Nanobody substitutions at the surface of CutA

The target was the divalent-cation tolerance protein CutA from Alphaproteobacteria: MTEALRLLYVTTADAEEARSIGRAAVEAGLAACANVLPAMTSIYRWQGAVEEAGEAVLILKTRAALVAAATDLIRERHSYDLPCVVALPIVGGNRGFLDWIVAETGPRDAR

The starting binder was a nanobody (VHH): EVQLVESGGGLVQAGDSLRLSCTASGRTRISGAVAWFRQAPGKEREFVSVISIYRGRTDYADSVRGRFSISADSAKNTVYLQMNSLKPEDTAVYYCAVANPYSPWNAPRPEDYDHWGQGTQVTVSS

Co-folded model of the target and the binder:
Amino acid sequence: MTEALRLLYVTTADAEEARSIGRAAVEAGLAACANVLPAMTSIYRWQGAVEEAGEAVLILKTRAALVAAATDLIRERHSYDLPCVVALPIVGGNRGFLDWIVAETGPRDAR
Amino acid sequence: EVQLVESGGGLVQAGDSLRLSCTASGRTRISGAVAWFRQAPGKEREFVSVISIYRGRTDYADSVRGRFSISADSAKNTVYLQMNSLKPEDTAVYYCAVANPYSPWNAPRPEDYDHWGQGTQVTVSS
Repeated sequence: MTEALRLLYVTTADAEEARSIGRAAVEAGLAACANVLPAMTSIYRWQGAVEEAGEAVLILKTRAALVAAATDLIRERHSYDLPCVVALPIVGGNRGFLDWIVAETGPRDAR
Repeated sequence: EVQLVESGGGLVQAGDSLRLSCTASGRTRISGAVAWFRQAPGKEREFVSVISIYRGRTDYADSVRGRFSISADSAKNTVYLQMNSLKPEDTAVYYCAVANPYSPWNAPRPEDYDHWGQGTQVTVSS
């Protein structure tokens, strides 16, 4: 198994949104698992000022080939107008777990 | 620094049309979700319409659906509200507002919008 793998880093308004989106992605076979971190602080620029907000983090583990479809699902379900959804490479790790990510992502078998 | 300026208000008769403009200047840019709210004397601000630039979608309060139309001209940094078939009940000060990108684009609550214009008066006589 030499499939390229990705983490999707997603921020959401709260933990419930992260859980809802994460569940949808796993049920659709677009991610093998979802991790929800219930609280973090965002520091960002808005309309010329630096602001802070409390948010949650959703991390999805999936195949590179599924990133576009997963991003579309996230955007459709996300409450934000411009949600953070970015992909980071998985460059290695526990081989059995990496193989499991491939095995548990659905539509990749039909592709 | 946020500067939103509404214009186009005035006194009209029932059945007339008006077009309101909301122009952003300075460091402010028309991006994300831009909404119109209105406030009649002694009442709370109420949602009228919203456009999401990022999603390419619009929404309207039931009381104006089919009569009002929201649009944007990004090149002019301006959002418009076309108000047709005006009624005396539409009399209010109309405000434009922009939502923080971390806010829902289709939320009808004023607290979801963090930058507001000064307002323009629309008066519809019977």

The site comprised target strand residues Y44, W46, E51 and E55, helix residues R75 and E76, and loop residues A13, Q47, H78, S79, Y80, D81 and L82. Numbering ran sequentially along each chain, without an antibody scheme. All structures and binding outcomes here were computed, and none was measured.

The starting nanobody could not be placed on CutA with confidence. Each mutant was made from, and compared with, the best design so far, called the parent.

The first mutant was G32→S + P101→I, in the binder's CDR1 and CDR3 loops, where neither old residue had assignable contacts. The pair was predicted to weaken binding and was dropped. The mutant also lacked a reliable placement, so contacts offered no explanation.

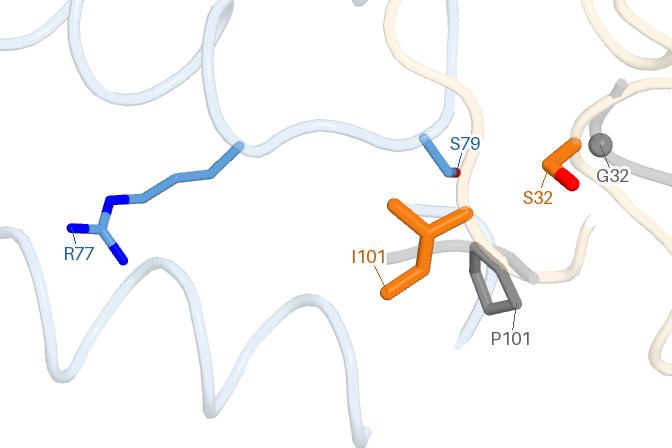
G32→S + P101→I near target R77 and S79, with the old binder laid onto the new pose, old side chains in gray, new ones in orange and target residues in blue. These views use one predicted model apiece and draw its polar contacts as dashes; the text counts only contacts that most of the models share.

Y102→L replaced a CDR3 tyrosine, whose partners were unknown, with a branched aliphatic residue. Predicted affinity was lower, and the parent stayed. The binding mode remained uncertain, leaving only the tentative inference that the ring was useful.

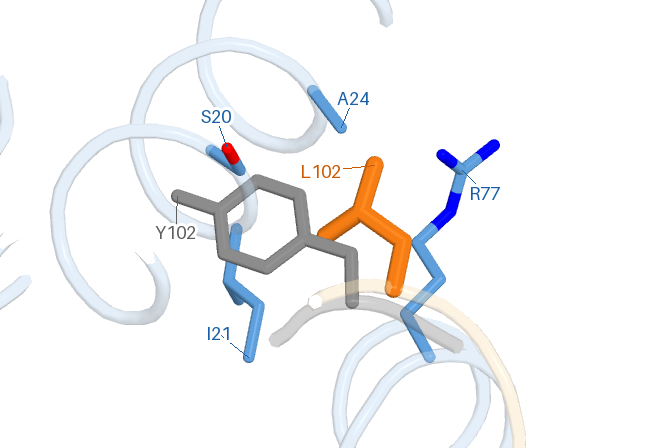
Y102→L near target S20, I21, A24 and R77, with the old binder laid onto the new pose.

Y102→F removed just the hydroxyl from the same tyrosine. This was predicted to strengthen binding, and the mutant became the parent. A credible complex emerged, with F102 resting against target Y44 and L82. That aromatic and aliphatic patch probably suited a ring with no polar group to desolvate.

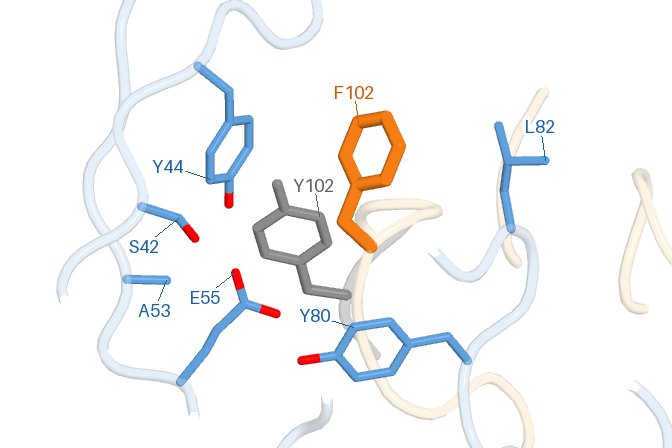
Y102→F among target Y44, E55, Y80 and L82.

G32→K put a long, positive side chain on a CDR1 glycine that only grazed target D81. Predicted affinity fell, so glycine was kept. Despite the nearby acid, the nanobody lost its well-defined placement, perhaps because lysine could not settle its charge there.

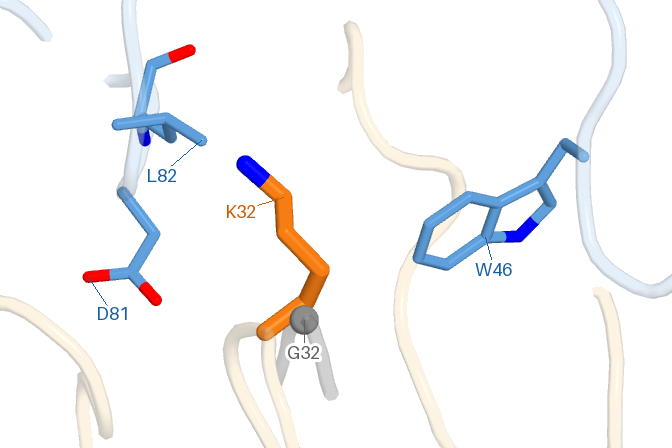
G32→K beside target W46, D81 and L82.

N100→E altered a CDR3 asparagine that hydrogen-bonded to target Y44 and E51 and leaned on target W46. Predicted affinity was about the same, and the substitution was not carried forward. E100 kept the Y44 bond and lay against both rings but lost the E51 bond. Elsewhere, the backbone of binder R55 gained a hydrogen bond to target D81, and binder D114 was no longer close to the like charge of target E51. These changes may have cancelled out.

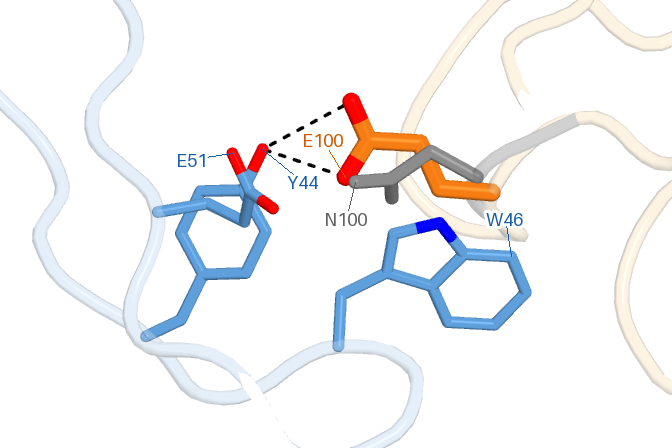
N100→E with target Y44, W46 and E51.

F102→K exchanged the ring lying on target Y44 and L82 for a flexible, charged chain. The substitution was predicted to weaken binding and was set aside. No dependable complex remained, consistent with a hydrophobic patch poorly suited to a charge.

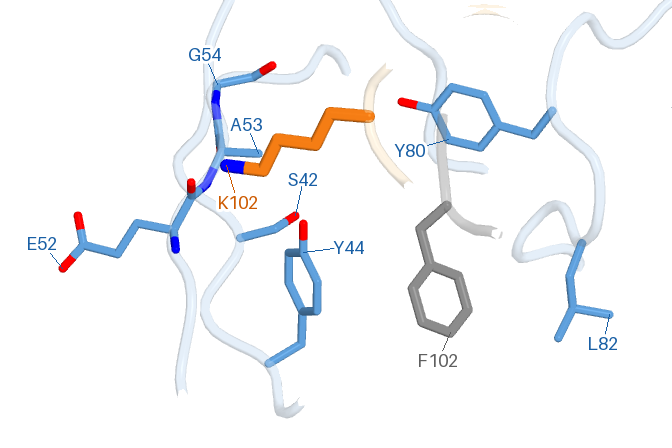
F102→K near target Y44, Y80 and L82, with the mutant laid onto the parent's pose.

S103→R + D114→Q changed two CDR3 residues. S103 shared a main-chain hydrogen bond with target D81, while D114 hydrogen-bonded to target W46 and sat near target E51. Predicted affinity was higher, and both substitutions entered the parent. R103 preserved the main-chain bond, and Q114 lay against W46. Binder S31 gained a hydrogen bond to W46, binder V98 packed against that ring, and the backbone of binder R55 bonded to D81. Relief of repulsion from E51 was a plausible reason, though neither substitution was tested alone.

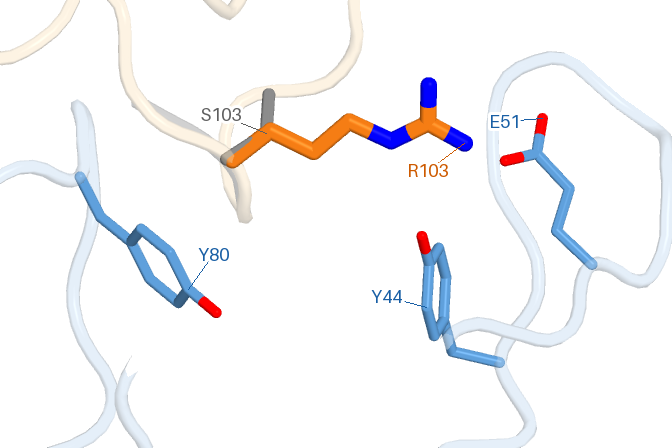
S103→R with target Y44, E51 and Y80.

P101→Y replaced a CDR3 proline that nestled against target W46 and D81 and made main-chain hydrogen bonds with target D81 and L82. Predicted affinity was far lower, and proline stayed. The mutant could not be positioned reliably. The compact, rigid proline had probably held the loop in shape for those bonds.

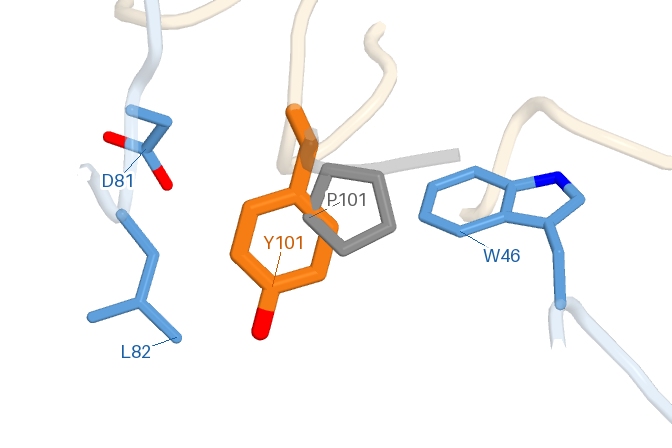
P101→Y beside target W46, D81 and L82.

A99→Y + P101→N enlarged a CDR3 alanine that brushed target W46 and put a small polar residue in place of the same proline. The pair was predicted to weaken binding greatly and was discarded. The complex became uncertain. Losing proline could have been enough, but crowding by the new tyrosine could not be excluded.

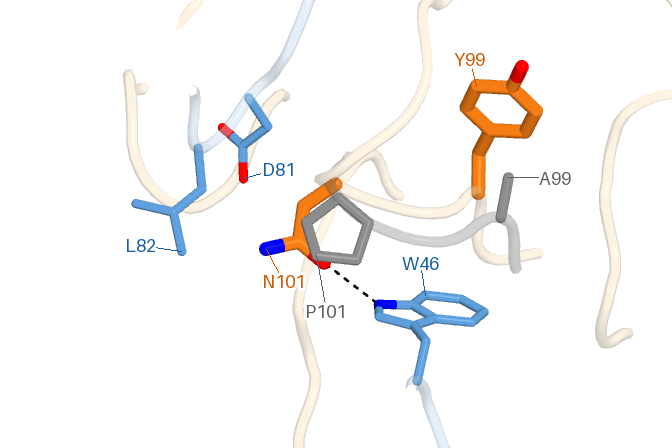
A99→Y + P101→N with target W46, D81 and L82.

F102→Y returned the hydroxyl to the ring that contacted target Y44 and L82. Predicted affinity dropped, and the parent kept phenylalanine. Tyrosine still met both partners, and binder R55 gained a hydrogen bond to the backbone of target E76, so the contacts alone did not explain the loss. A cost for burying the hydroxyl would fit both comparisons of these residues.

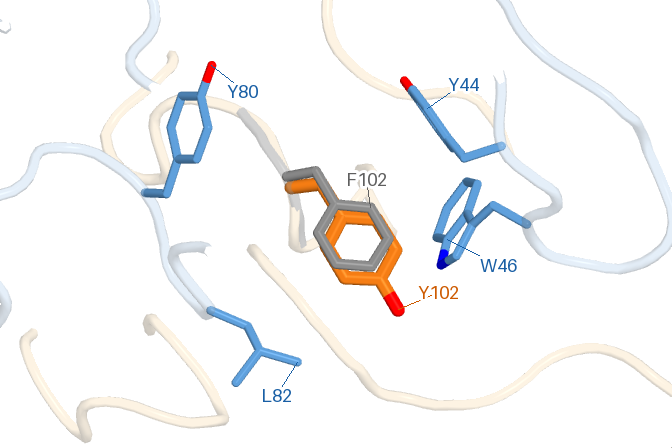
F102→Y among target Y44, W46, Y80 and L82.

G32→F added a large ring to the CDR1 glycine, whose backbone by now hydrogen-bonded to target D81. Predicted binding was essentially unchanged, and the parent was retained. F32 lay against target D81 and L82, and D81 gained a backbone hydrogen bond from binder A33 and a salt bridge with binder R55. However, binder R29, S31 and Y54 lost hydrogen bonds to target Q47, W46 and D81, respectively. Bulk seemed tolerable here, at the price of trading contacts.

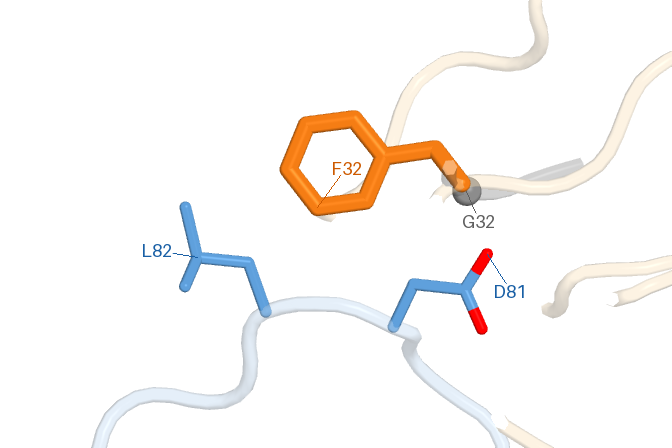
G32→F beside target D81 and L82, with the old binder laid onto the new pose.

P101→K substituted lysine for the proline that touched target W46 and bonded to the main chain of target D81 and L82. This was predicted to weaken binding sharply and was not kept. No trustworthy placement survived. As with tyrosine, the likely cause was loss of proline's shape, which a positive charge near D81 apparently could not offset.

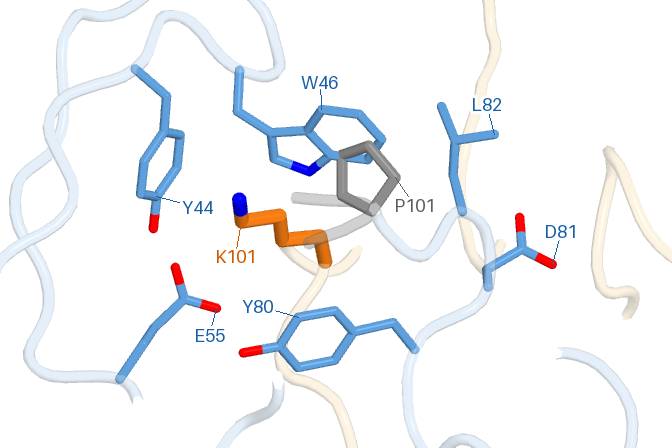
P101→K among target Y44, W46, E55, D81 and L82.

P104→V changed another CDR3 proline, which rested on target A13, S79 and Y80. The mutant had lower predicted affinity and was dropped. Valine lost A13 and only skimmed S79 and Y80, suggesting that the proline ring, or the turn it imposed, fitted this surface more closely.

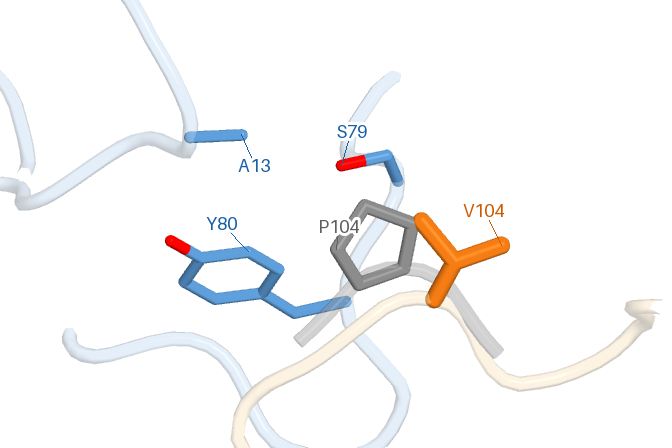
P104→V with target A13, S79 and Y80.

G32→V + R55→Y spanned CDR1 and CDR2. Both old residues hydrogen-bonded to target D81 through their backbones. R55 also lay against D81 and bonded through its side chain to the backbone of target R75, H78 and Y80. Predicted affinity was much lower, and neither substitution was kept. The binding mode became unresolved. Tyrosine probably could not serve those carbonyls as arginine had, although valine may have contributed to the loss.

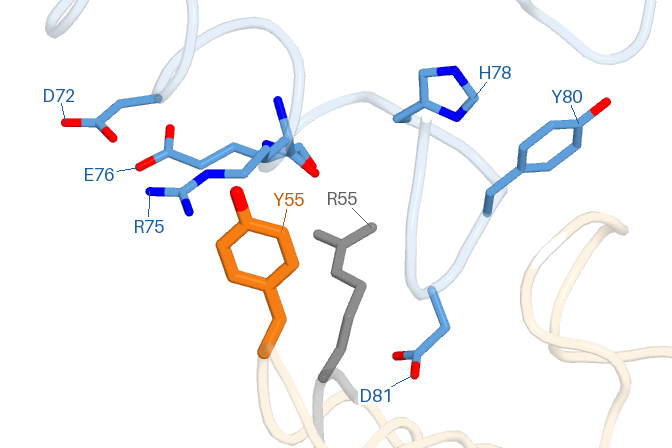
R55→Y near target R75, H78, Y80 and D81.

S52→G + R55→K, both in CDR2, removed a serine that hydrogen-bonded to target D81 and replaced the same arginine with another basic residue. The pair was predicted to strengthen binding, and this mutant became the parent. K55 reproduced the arginine's contacts, while G52 hardly reached D81. Binder S31 now bonded to target W46 through its backbone instead of its side chain, binder N100 lost its bond to target E51, and binder P101 stopped packing against D81. These contacts did not explain the gain, and neither substitution could be credited alone.

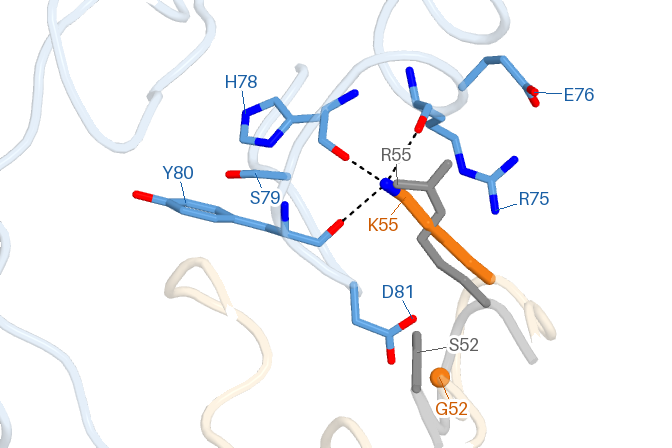
S52→G + R55→K with target R75, H78, Y80 and D81.

A33→S added a hydroxyl to a CDR1 alanine in marginal contact with target D81. Predicted affinity stayed roughly level, and alanine was retained. Serine made equally little contact, which probably explained the indifference. Binder N100 regained its bond to target E51 and binder W105 made a main-chain bond with target S79, while binder T28 lost its packing against target Q47.

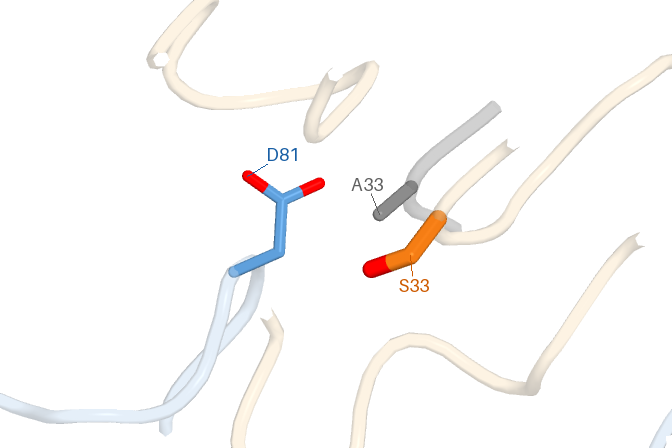
A33→S beside target D81.

S31→E placed a longer, acidic side chain at a CDR1 position whose backbone hydrogen-bonded to target W46. Predicted affinity rose, and the substitution was carried forward. E31 bonded to W46 through its side chain, presumably accepting a hydrogen bond from the indole NH. The backbone of binder G32 bonded to target D81, binder N100 bonded to target E51, and binder P101 again packed against D81. Binder K55 gave up its bond to target Y80 and its packing against D81. Glutamate's reach may have let the neighboring loops sit better.

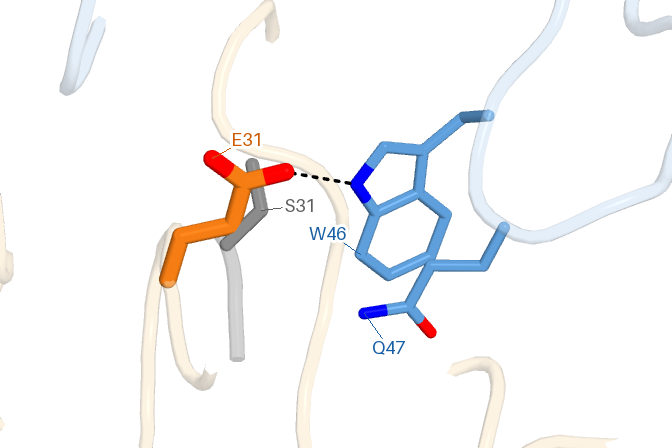
S31→E with target W46 and Q47.

The best design overall carried S31→E + S52→G + R55→K + Y102→F + S103→R + D114→Q. Its predicted affinity was far higher than that of the start, and its interface was modelled with confidence. Its sequence was: EVQLVESGGGLVQAGDSLRLSCTASGRTRIEGAVAWFRQAPGKEREFVSVIGIYKGRTDYADSVRGRFSISADSAKNTVYLQMNSLKPEDTAVYYCAVANPFRPWNAPRPEDYQHWGQGTQVTVSS

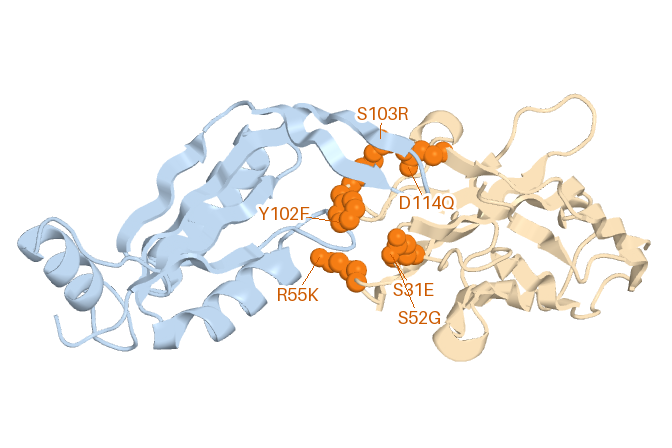
The whole final complex, with the target in pale blue, the binder in pale orange and side chains that differ from the start as orange spheres.

The predictions favored a binder that surrounded target D81 with backbone hydrogen bonds and covered target Y44, W46 and L82. In the final model, D81 bonded to the backbones of binder G32, I53, Y54, K55, P101 and R103, so loop shape probably mattered alongside side-chain chemistry. CDR3 carried much of the interface. The preferred binder residues there were proline at 101 and 104 and a ring without a hydroxyl at 102, while N100 and W105 supplied further hydrogen bonds and packing.

Around that core, the predictions favored glutamate at binder position 31, reaching target W46. In paired substitutions, they also favored lysine at 55, donating hydrogen bonds to the target backbone, together with glycine at 52, and arginine at 103 together with neutral glutamine at 114. In the final model, binder R103 formed a salt bridge with target E51, and binder Q114 hydrogen-bonded to it. The predictions argued against replacing binder P101 or P104, against lysine at 32, and against leucine, lysine or tyrosine at 102. Less certainly, since each was changed only in a pair, they argued against tyrosine at 55 and an acid at 114 beside target E51.